# Designing a nanobody against a Variovorax FHA domain-containing protein

The target is an FHA domain-containing protein from an unclassified Variovorax, possibly a single domain of it.

Target sequence: MKRSLLRLDEGLSRLIVFSGAHALLGRDGVCDVVVSDTSVSRQHACIEMPDDAPAAIRDLHSLNGVFVNERLVDERQALQHLDVLKIGKTRFRFFEVESYRDSDLMISSS

Starting nanobody, numbered sequentially along the chain: QVQLVESGGGLVQAGGSLRLSCAASGSTFSKNPFGWYRQAPGKERELVAAITTDGTIKYADSVKGRFTISRDNAKNTVYLQMNSLKPEDTAVYYCNFVLKVEKPNVTLIDDYWGKGTPVTVSS

Backbone model:
């Protein structure tokens, strides 16, 4: 099972392909996914990706909260394929697929 | 902060030729994957030609033998030579640059697009 995020911004698409069991999202440079947006907390959220269970996003006591499909997350929310995540003003689409084809090298939703 | 600028589009009669250029700033094409895409009115954006990470060149079936993708590292510029143009080639052509950054828990794939250069092929 391969998991990724597509950052939803104009003019730039950033695909984040996960390879570990956890990924830290935030404004701080120590995060796995650094989001340079003042509305994002330094360590805002963590995505948990166990091998044998659904992925989930956890709010790390962020100032502005974590949203999944426009709904505020209460500590932790399981993720499904094509869910839209929001931290601060930044949005991502979550993907969970068995494998990528060669033709899927770039994912652009413009 | 990669920026891509396409040029070389325009109006041309069927059977004619055009050469599209894409100049990059902020990074180099020399070892990075690059592609040309096009989007006709009312259609989805489609791949035309690409140079993959391992240096393999790929073309859409509809353009094989007529289009040639190339790279000039000295000018940090990539090209799409389009010969034997057909009305069906009418589209806005976009260049695309992919930057891959590997980190311990994630791989970041940055996908940069130019603003596009229109090509119209009249019959």
């Amino acid at each position: 099972m391969k998991r990724s995020l597509l950052r939803l911004d104009e003019g730039l698409s950033r695909l984040i392909v996960f390879s570990g069991a956890h990924a830290l999202l935030g404004r701080d440079g120590v995060c796995d996914v650094v989001v340079s947006d003042t509305s994002v907390s330094r360590q805002h959220a963590c995505i948990e990706m166990p091998d044998d269970a659904p992925a989930a996003i956890r709010d790390l006591h962020s100032l502005n909260g974590v949203f999944v499909n426009e709904r505020l997350v209460d500590e932790r929310q399981a993720l499904q394929h094509l869910d839209v995540l929001k931290i601060g003003k930044t949005r991502f689409r979550f993907f969970e697929v068995e494998s990528y084809r060669d033709s899927d090298l770039m994912i652009s939703s413009s | 902060q990669v920026q891509l600028v396409e040029s070389g589009g325009g109006l041309v009669q069927a059977g004619g030729s055009l050469r599209l250029s894409c100049a990059a700033s902020g990074s180099t094409f020399s070892k990075n994957p690059f592609g040309w895409y096009r989007q006709a009115p009312g259609k989805e954006r489609e791949l035309v030609a690409a140079i993959t990470t391992d240096g393999t060149i790929k073309y859409a079936d509809s353009v094989k033998g007529r289009f040639t993708i190339s790279r000039d590292n000295a000018k940090n510029t990539v090209y799409l030579q389009m010969n034997s143009l057909k009305p069906e080639d009418t589209a806005v052509y976009y260049c695309n640059f992919v930057l891959k950054v590997e980190k311990p828990n994630v791989t970041l794939i940055d996908d940069y697009w130019g603003k596009g250069t229109p090509v119209t092929v009249s019959s």

All structures and binding outcomes here are computed from models of the complex, not measured.

## Design 1: Asn96Met + Val106Trp

In the starting nanobody, our first template, Val106 in the CDR3 loop packs against target Ile16, Phe18 and Asp32, while Asn96 has no steady contact. What happens when both grow?

Predicted affinity decreases sharply, so the template stays. The model cannot place this binder reliably. Tryptophan may be too bulky for valine's site, though methionine could also contribute.

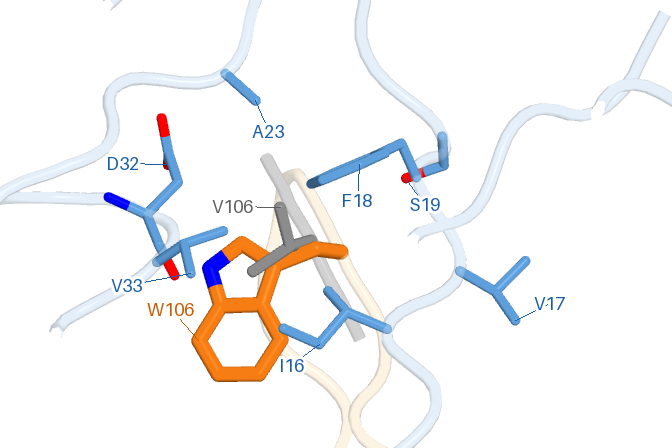
Val106Trp near target Ile16, Phe18 and Asp32, with the old side chain gray, the new one orange and target residues blue. The close-ups each come from a single predicted structure, whose polar contacts are dashed; the description keeps to bonds found in a majority of the models.

## Design 2: Val106Glu + Leu108His + Asp111Glu

Binder Val106 and Leu108 both touch target Ile16, and binder Asp111 rests on target Met106. How does a more polar CDR3 fare?

These mutations are predicted to diminish binding greatly and are dropped. No dependable binding pose emerges. Glu106 would bring charge against a hydrophobic patch and the like-charged target Asp32, a plausible cause that is not tested alone.

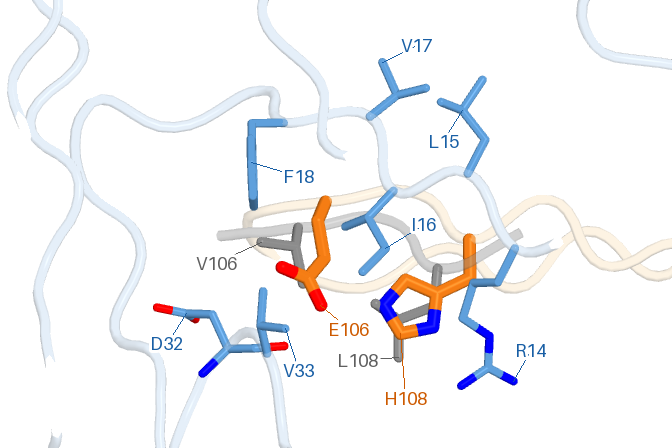
Val106Glu and Leu108His beside target Ile16, Phe18 and Asp32.

## Design 3: Asp110Asn

Binder Asp110, in CDR3, only grazes target Leu12, Ser13 and Arg14. What does swapping its acid for an amide do?

Predicted affinity increases, and this becomes the template. Asn110 packs against target Leu12 and hydrogen-bonds to Ser13, while binder Ile109 gains a backbone hydrogen bond to Arg14. Farther away, binder Pro33 reaches target Met106 and binder Tyr37 bonds to the backbone of target Ser108. The amide probably helps CDR3 settle along the target strand.

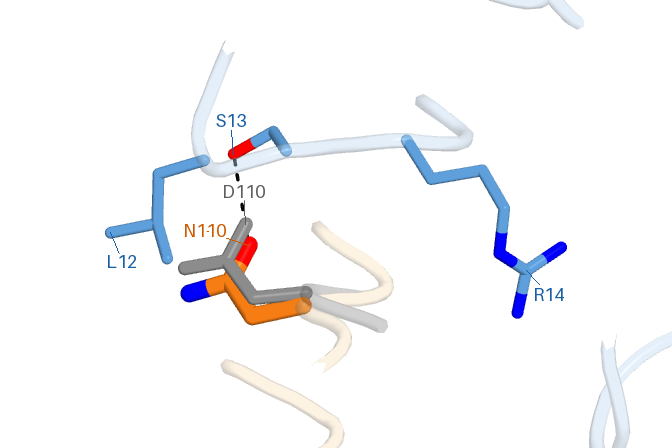
Asp110Asn beside target Leu12, Ser13 and Arg14.

## Design 4: Asn105Ala + Asn110Asp

Binder Asn105, in CDR3, hydrogen-bonds to target Asp32 and, through its backbone, to Ser19 and Gly20. Binder Asn110 touches target Leu12 and Ser13. What follows from replacing both amides?

The pair is predicted to diminish binding and is not kept. Ala105 preserves the backbone bonds but loses the bond to Asp32. Asp110 forms a salt bridge with target Arg14 while binder Asp111 loses its own, so the likely result is lost hydrogen bonds with no net gain in charge pairing.

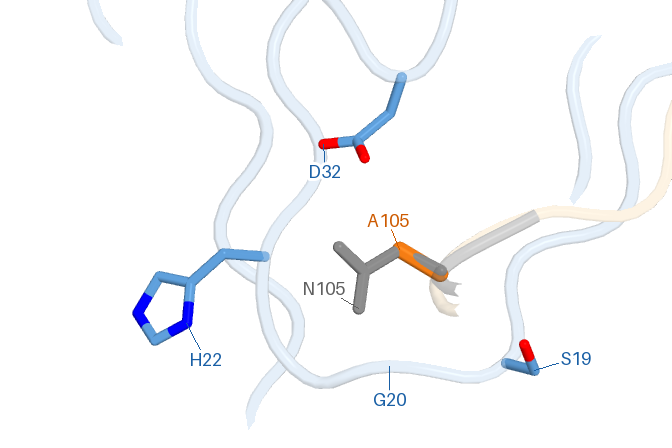
Asn105Ala near target Ser19, Gly20 and Asp32.

## Design 5: Phe34Val + Thr53Pro

Binder Phe34 in CDR1 brushes target Ile107, and Thr53 in CDR2 brushes target Met106. Do these side chains matter?

Predicted affinity is essentially unchanged, and the template stands. Val34 makes no steady contact, and Pro53 just reaches target Asp102. Binder Tyr37 and Val98 lose their contacts with the target's C-terminal tail, suggesting that this region contributes little.

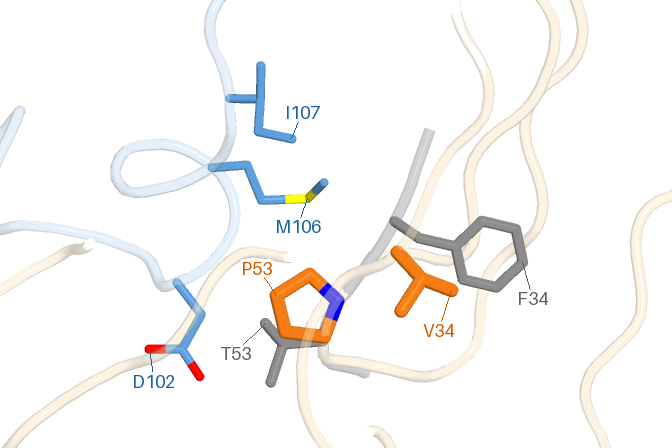
Thr53Pro and Phe34Val near target Asp102, Met106 and Ile107.

## Design 6: Val106Ile

Binder Val106 sits against target Ile16, Phe18 and Asp32. What does one more carbon do?

It is predicted to diminish binding, so valine stays. Ile106 touches the same residues, but binder Tyr37, Lys103 and Ile109 lose hydrogen bonds to the backbone of target Ser108, Cys31 and Arg14, respectively. The extra bulk may nudge the loop out of position.

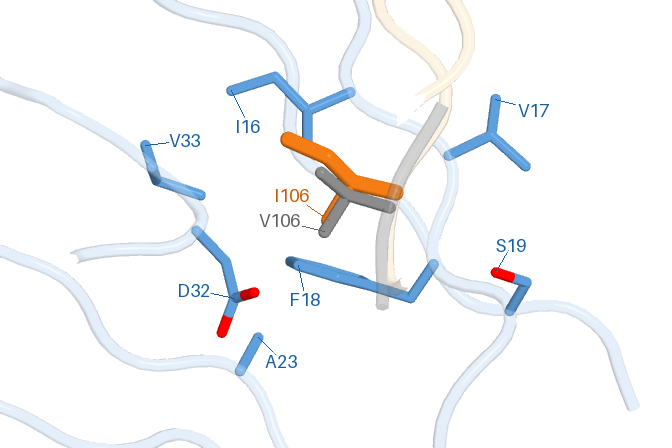
Val106Ile against target Ile16, Phe18 and Asp32.

## Design 7: Ile51Asp + Leu108Ile + Ile109Val

In CDR3, Leu108 touches target Ser13 and Ile16, while Ile109 packs against Leu15 and makes backbone bonds with Arg14 and Leu15. Binder Ile51, in CDR2, has no steady contact. How does changing all three turn out?

Predicted affinity decreases, and the mutations are discarded. Ile108 shifts to target Arg14, Val109 loses the backbone bond to it, and binder Asp111 loses its salt bridge. Asp51 makes no steady contact either, but could disturb the nanobody's core. These effects cannot be separated.

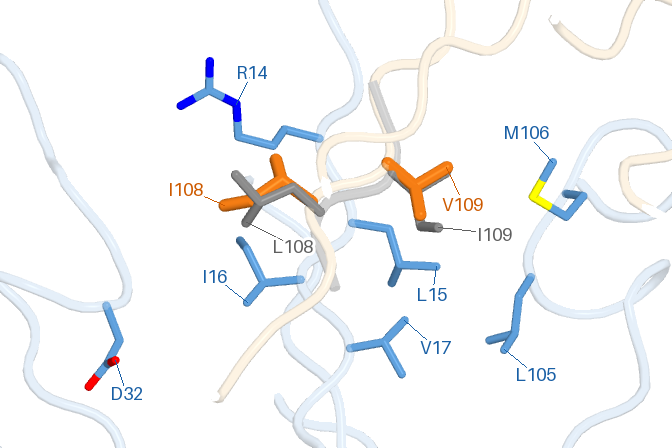
Ile109Val and Leu108Ile along target Arg14, Leu15 and Ile16.

## Design 8: Leu108Ile

Binder Leu108 lies against target Ser13 and Ile16. What if only its branching changes?

Isoleucine is predicted to diminish binding on this template, which is retained. Ile108 keeps Ser13 but leaves Ile16, and neighboring Ile109 and Asn110 lose hydrogen bonds to target Arg14 and Ser13. Branching nearer the backbone may fit poorly with these particular neighbors.

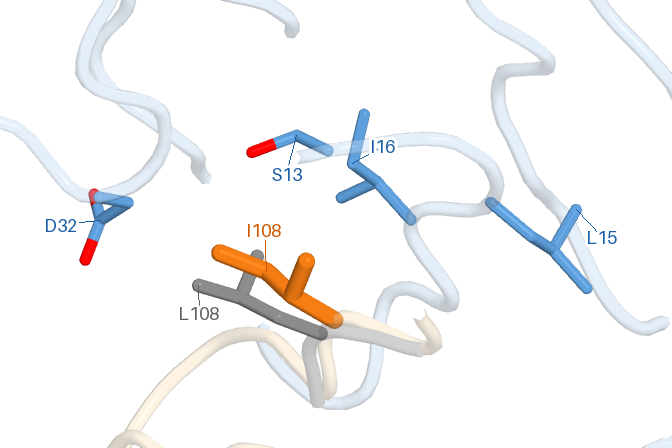
Leu108Ile near target Ser13 and Ile16.

## Design 9: Phe34Leu + Asn105Arg + Asp111Thr

Binder Phe34 skims target Ile107, binder Asn105 hydrogen-bonds to target Asp32, and binder Asp111 pairs with target Arg14. What comes of trimming the first and rearranging CDR3's charges?

Together the mutations are predicted to boost binding, giving a new template with a shifted pose. Arg105 forms a salt bridge with target Asp32 and packs against His22. Thr111 gives up the Arg14 bridge but bonds backbone to backbone with Ser13, as binder Trp113 now does with Gly11. Leu34 only grazes target Met106.

The new charge pair and extended backbone pairing probably outweigh the hydrogen bonds lost elsewhere, though no single mutation can be credited.

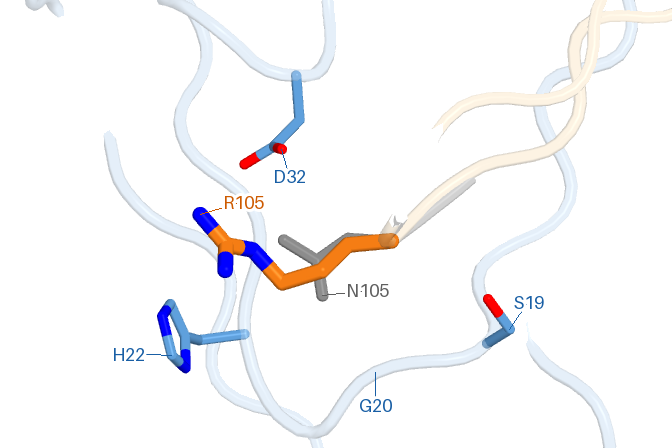
Asn105Arg near target Ser19, His22 and Asp32.

## Design 10: Leu34Val + Lys100Arg + Thr107Lys

Binder Leu34 brushes target Met106, binder Lys100 touches target Ile107, and binder Thr107 pairs its backbone with target Val17. How sensitive are these positions?

Predicted affinity holds about level, so the template remains. Val34 and Arg100 have no steady contacts, while Lys107 keeps the Val17 bond. A contact made through the backbone can evidently survive a very different side chain.

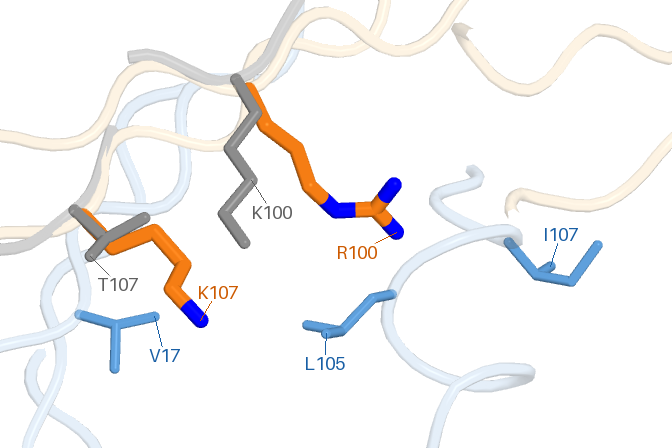
Thr107Lys and Lys100Arg near target Val17, Leu105 and Ile107.

## Design 11: Ile109Leu + Tyr112Ser

Binder Ile109 packs against target Leu15, Leu105 and Ile107, and binder Tyr112, at the end of CDR3, covers target Leu12. What do an isomer and a small polar residue do here?

Predicted affinity decreases steeply, and neither is kept. Leu109 still holds Leu15 and Leu105, but Ser112 leaves Leu12, and binder Trp113 loses its bond to target Gly11. Removing the aromatic ring probably loosens this end, although Leu109 may share responsibility.

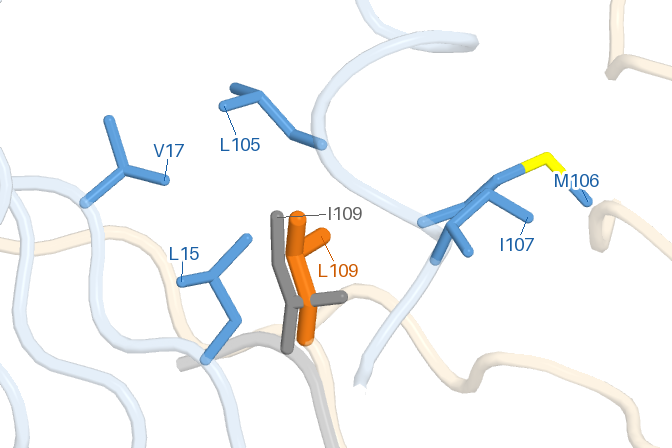
Ile109Leu among target Leu15, Leu105 and Ile107.

## Design 12: Val106Ile + Asn110Asp

Binder Val106 still meets target Ile16, Phe18 and Asp32, and binder Asn110 touches target Leu12. How do these familiar mutations behave on the current template?

There is little change in predicted affinity, and the template stays. Ile106 keeps valine's contacts, while Asp110 adds a salt bridge to target Arg14. That gain may offset a cost from isoleucine like the one in design 6.

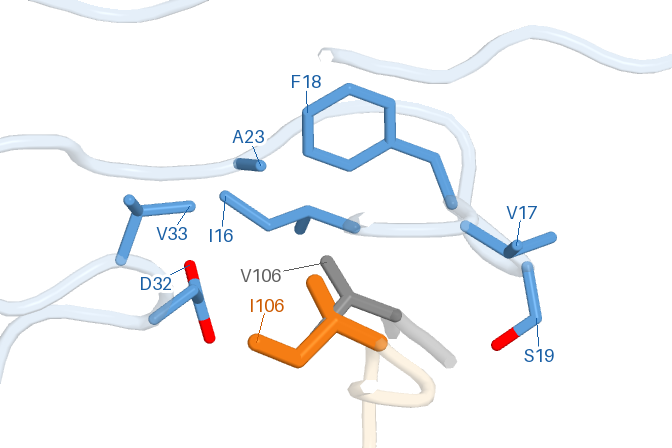
Val106Ile beside target Ile16, Phe18 and Asp32.

## Design 13: Gly35Tyr

Binder Gly35, in CDR1, makes only glancing contact with target Met106. What does adding a ring achieve?

The mutation is predicted to diminish binding and is set aside. Tyr35 finds no steady partner. The contacts do not explain the decline, though crowding within the nanobody is possible.

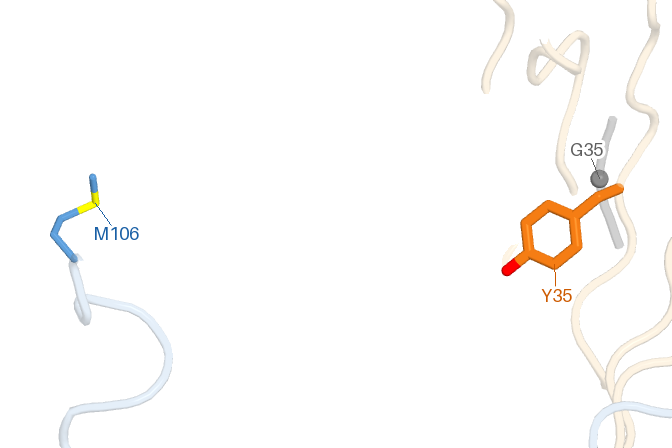
Gly35Tyr near target Met106.

## Design 14: Pro33Arg + Asp54Gly + Lys103Leu

Binder Pro33 in CDR1 grazes target Met106, and Asp54 in CDR2 grazes target Ser108 and Ser110. In CDR3, Lys103 hydrogen-bonds to the backbone of target Asp32. What happens when all three change?

Predicted affinity decreases, leaving the template in place. None of the new residues makes steady contact, and binder Asn110 slips off target Leu12. Leucine's side chain cannot replace lysine's hydrogen bond, which may account for part of the loss.

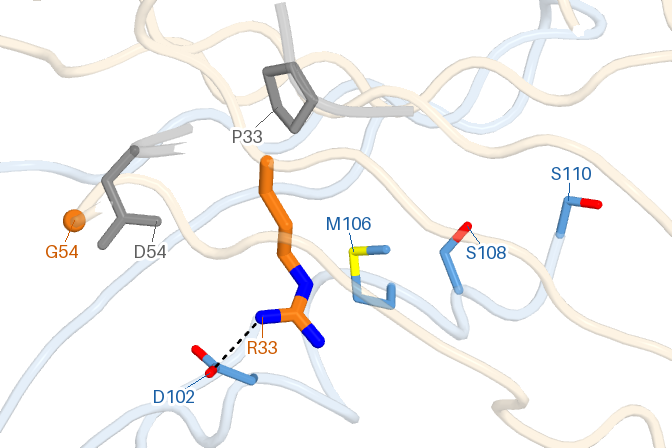
Pro33Arg and Asp54Gly near target Met106, Ser108 and Ser110.

## Design 15: Leu108Ile + Asn110Asp

Binder Leu108 rests on target Ile16, and binder Asn110 on target Leu12. What results from pairing these two mutations?

The combination is predicted to boost binding and becomes the template. Ile108 moves onto target Arg14, while Asp110 keeps Leu12 and forms a salt bridge with that same arginine.

Context seems to matter. Unlike in the starting nanobody, Asp110 now has no acidic neighbor at binder position 111 to compete for Arg14. Ile108, unfavorable in design 8, may here help hold the arginine in place.

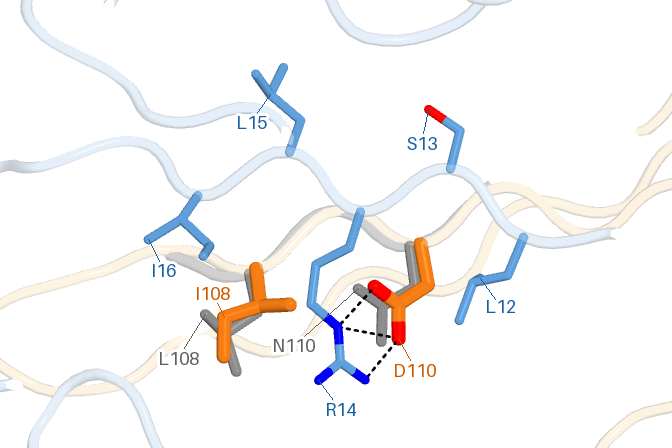
Asn110Asp and Leu108Ile around target Leu12, Arg14 and Ile16.

## Design 16: Pro33Asn + Ile108Val

Binder Pro33 now has no steady contact, and binder Ile108 leans on target Arg14. What do a polar residue and a shorter branch bring?

Predicted affinity decreases, so both are dropped. Asn33 gains a hydrogen bond to the backbone of target Ser108, and Val108 still touches Arg14. The contacts leave the result unexplained; thinner packing or a floppier CDR1 could contribute.

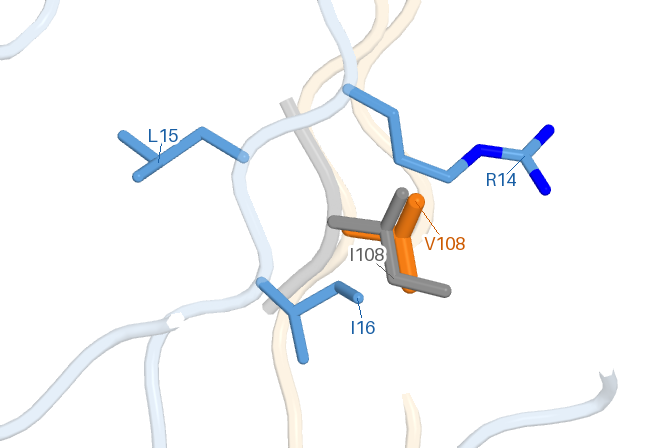
Ile108Val near target Arg14 and Ile16.

## Design 17: Thr53Ser + Asp110Ser + Tyr112Leu

Binder Asp110 pairs with target Arg14 and, like binder Tyr112, touches target Leu12. Thr53 in CDR2 has no steady contact. How do smaller side chains fare?

They are predicted to diminish binding strongly, and the template is kept. Ser110 offers Arg14 only a hydrogen bond and leaves Leu12. Leu112 still touches Leu12, and Ser53 stays clear of the target. The lost salt bridge is a likely cause, perhaps compounded by the missing ring.

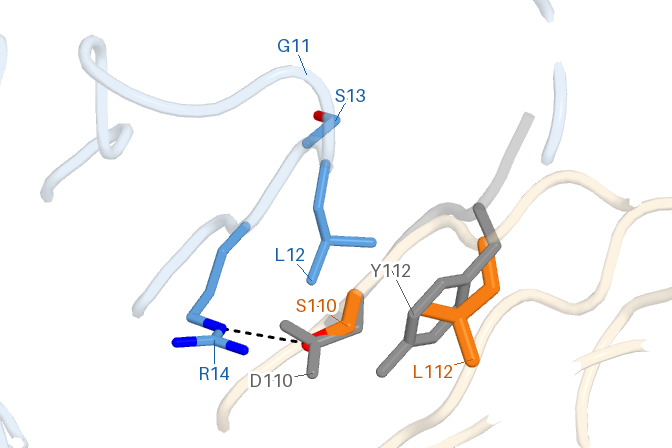
Asp110Ser and Tyr112Leu beside target Leu12 and Arg14.

## Design 18: Ile109Val + Asp110Gly

Binder Ile109 packs against target Leu15, while binder Asp110 engages target Leu12 and Arg14. What is the effect of shortening both?

A large decrease in predicted affinity follows, and the template stands. Val109 keeps its backbone bond to Leu15 but loses the packing. Gly110 cannot form a salt bridge, and binder Trp113 loses its bond to target Gly11. Glycine's flexibility may further loosen the pairing.

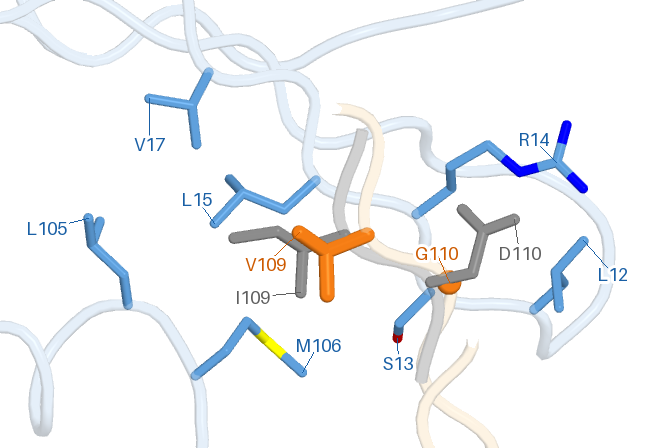
Ile109Val and Asp110Gly along target Leu12, Arg14 and Leu15.

## What this target wants from a binder

Design 15 is the best overall, with far higher predicted affinity than the start and a moderately confident modeled interface. It carries Phe34Leu + Asn105Arg + Leu108Ile + Asp111Thr, with position 110 back at its original aspartate.

Final sequence: QVQLVESGGGLVQAGGSLRLSCAASGSTFSKNPLGWYRQAPGKERELVAAITTDGTIKYADSVKGRFTISRDNAKNTVYLQMNSLKPEDTAVYYCNFVLKVEKPRVTIIDTYWGKGTPVTVSS

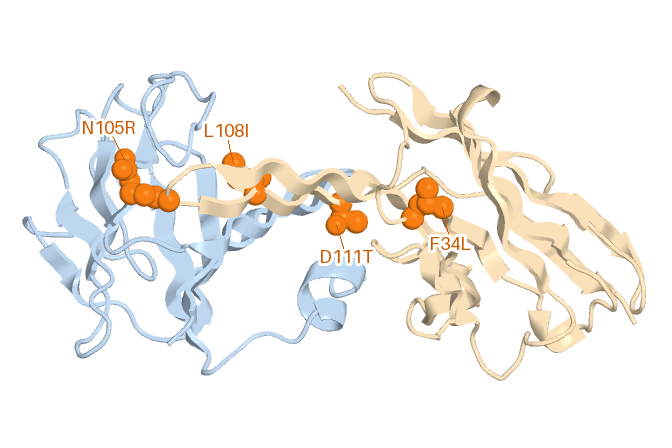
The final complex, with the target pale blue, the binder pale orange and side chains that differ from the start as orange spheres.

The predictions favor a CDR3 that runs along the target strand, with binder residues 105, 107, 109, 111 and 113 bonding backbone to backbone with target Ser19, Val17, Leu15, Ser13 and Gly11. Complementary charges flank this pairing: binder Arg105 meets target Asp32, with Lys103 bonding to its backbone, and binder Asp110 meets target Arg14, preferably beside a neutral Thr111.

The favored packing uses compact Val106 against target Ile16 and Phe18, Ile109 against Leu15, and aromatic Tyr112 over Leu12. Ile108 suits target Arg14 in the final context, while binder positions 34, 53 and 107 appear tolerant.

The predictions argue against bulk at binder position 35, bulk or negative charge at 106, and shrinking 109, 110 or 112. Most of these preferences come from combined mutations, so they are best treated as depending on their neighbors.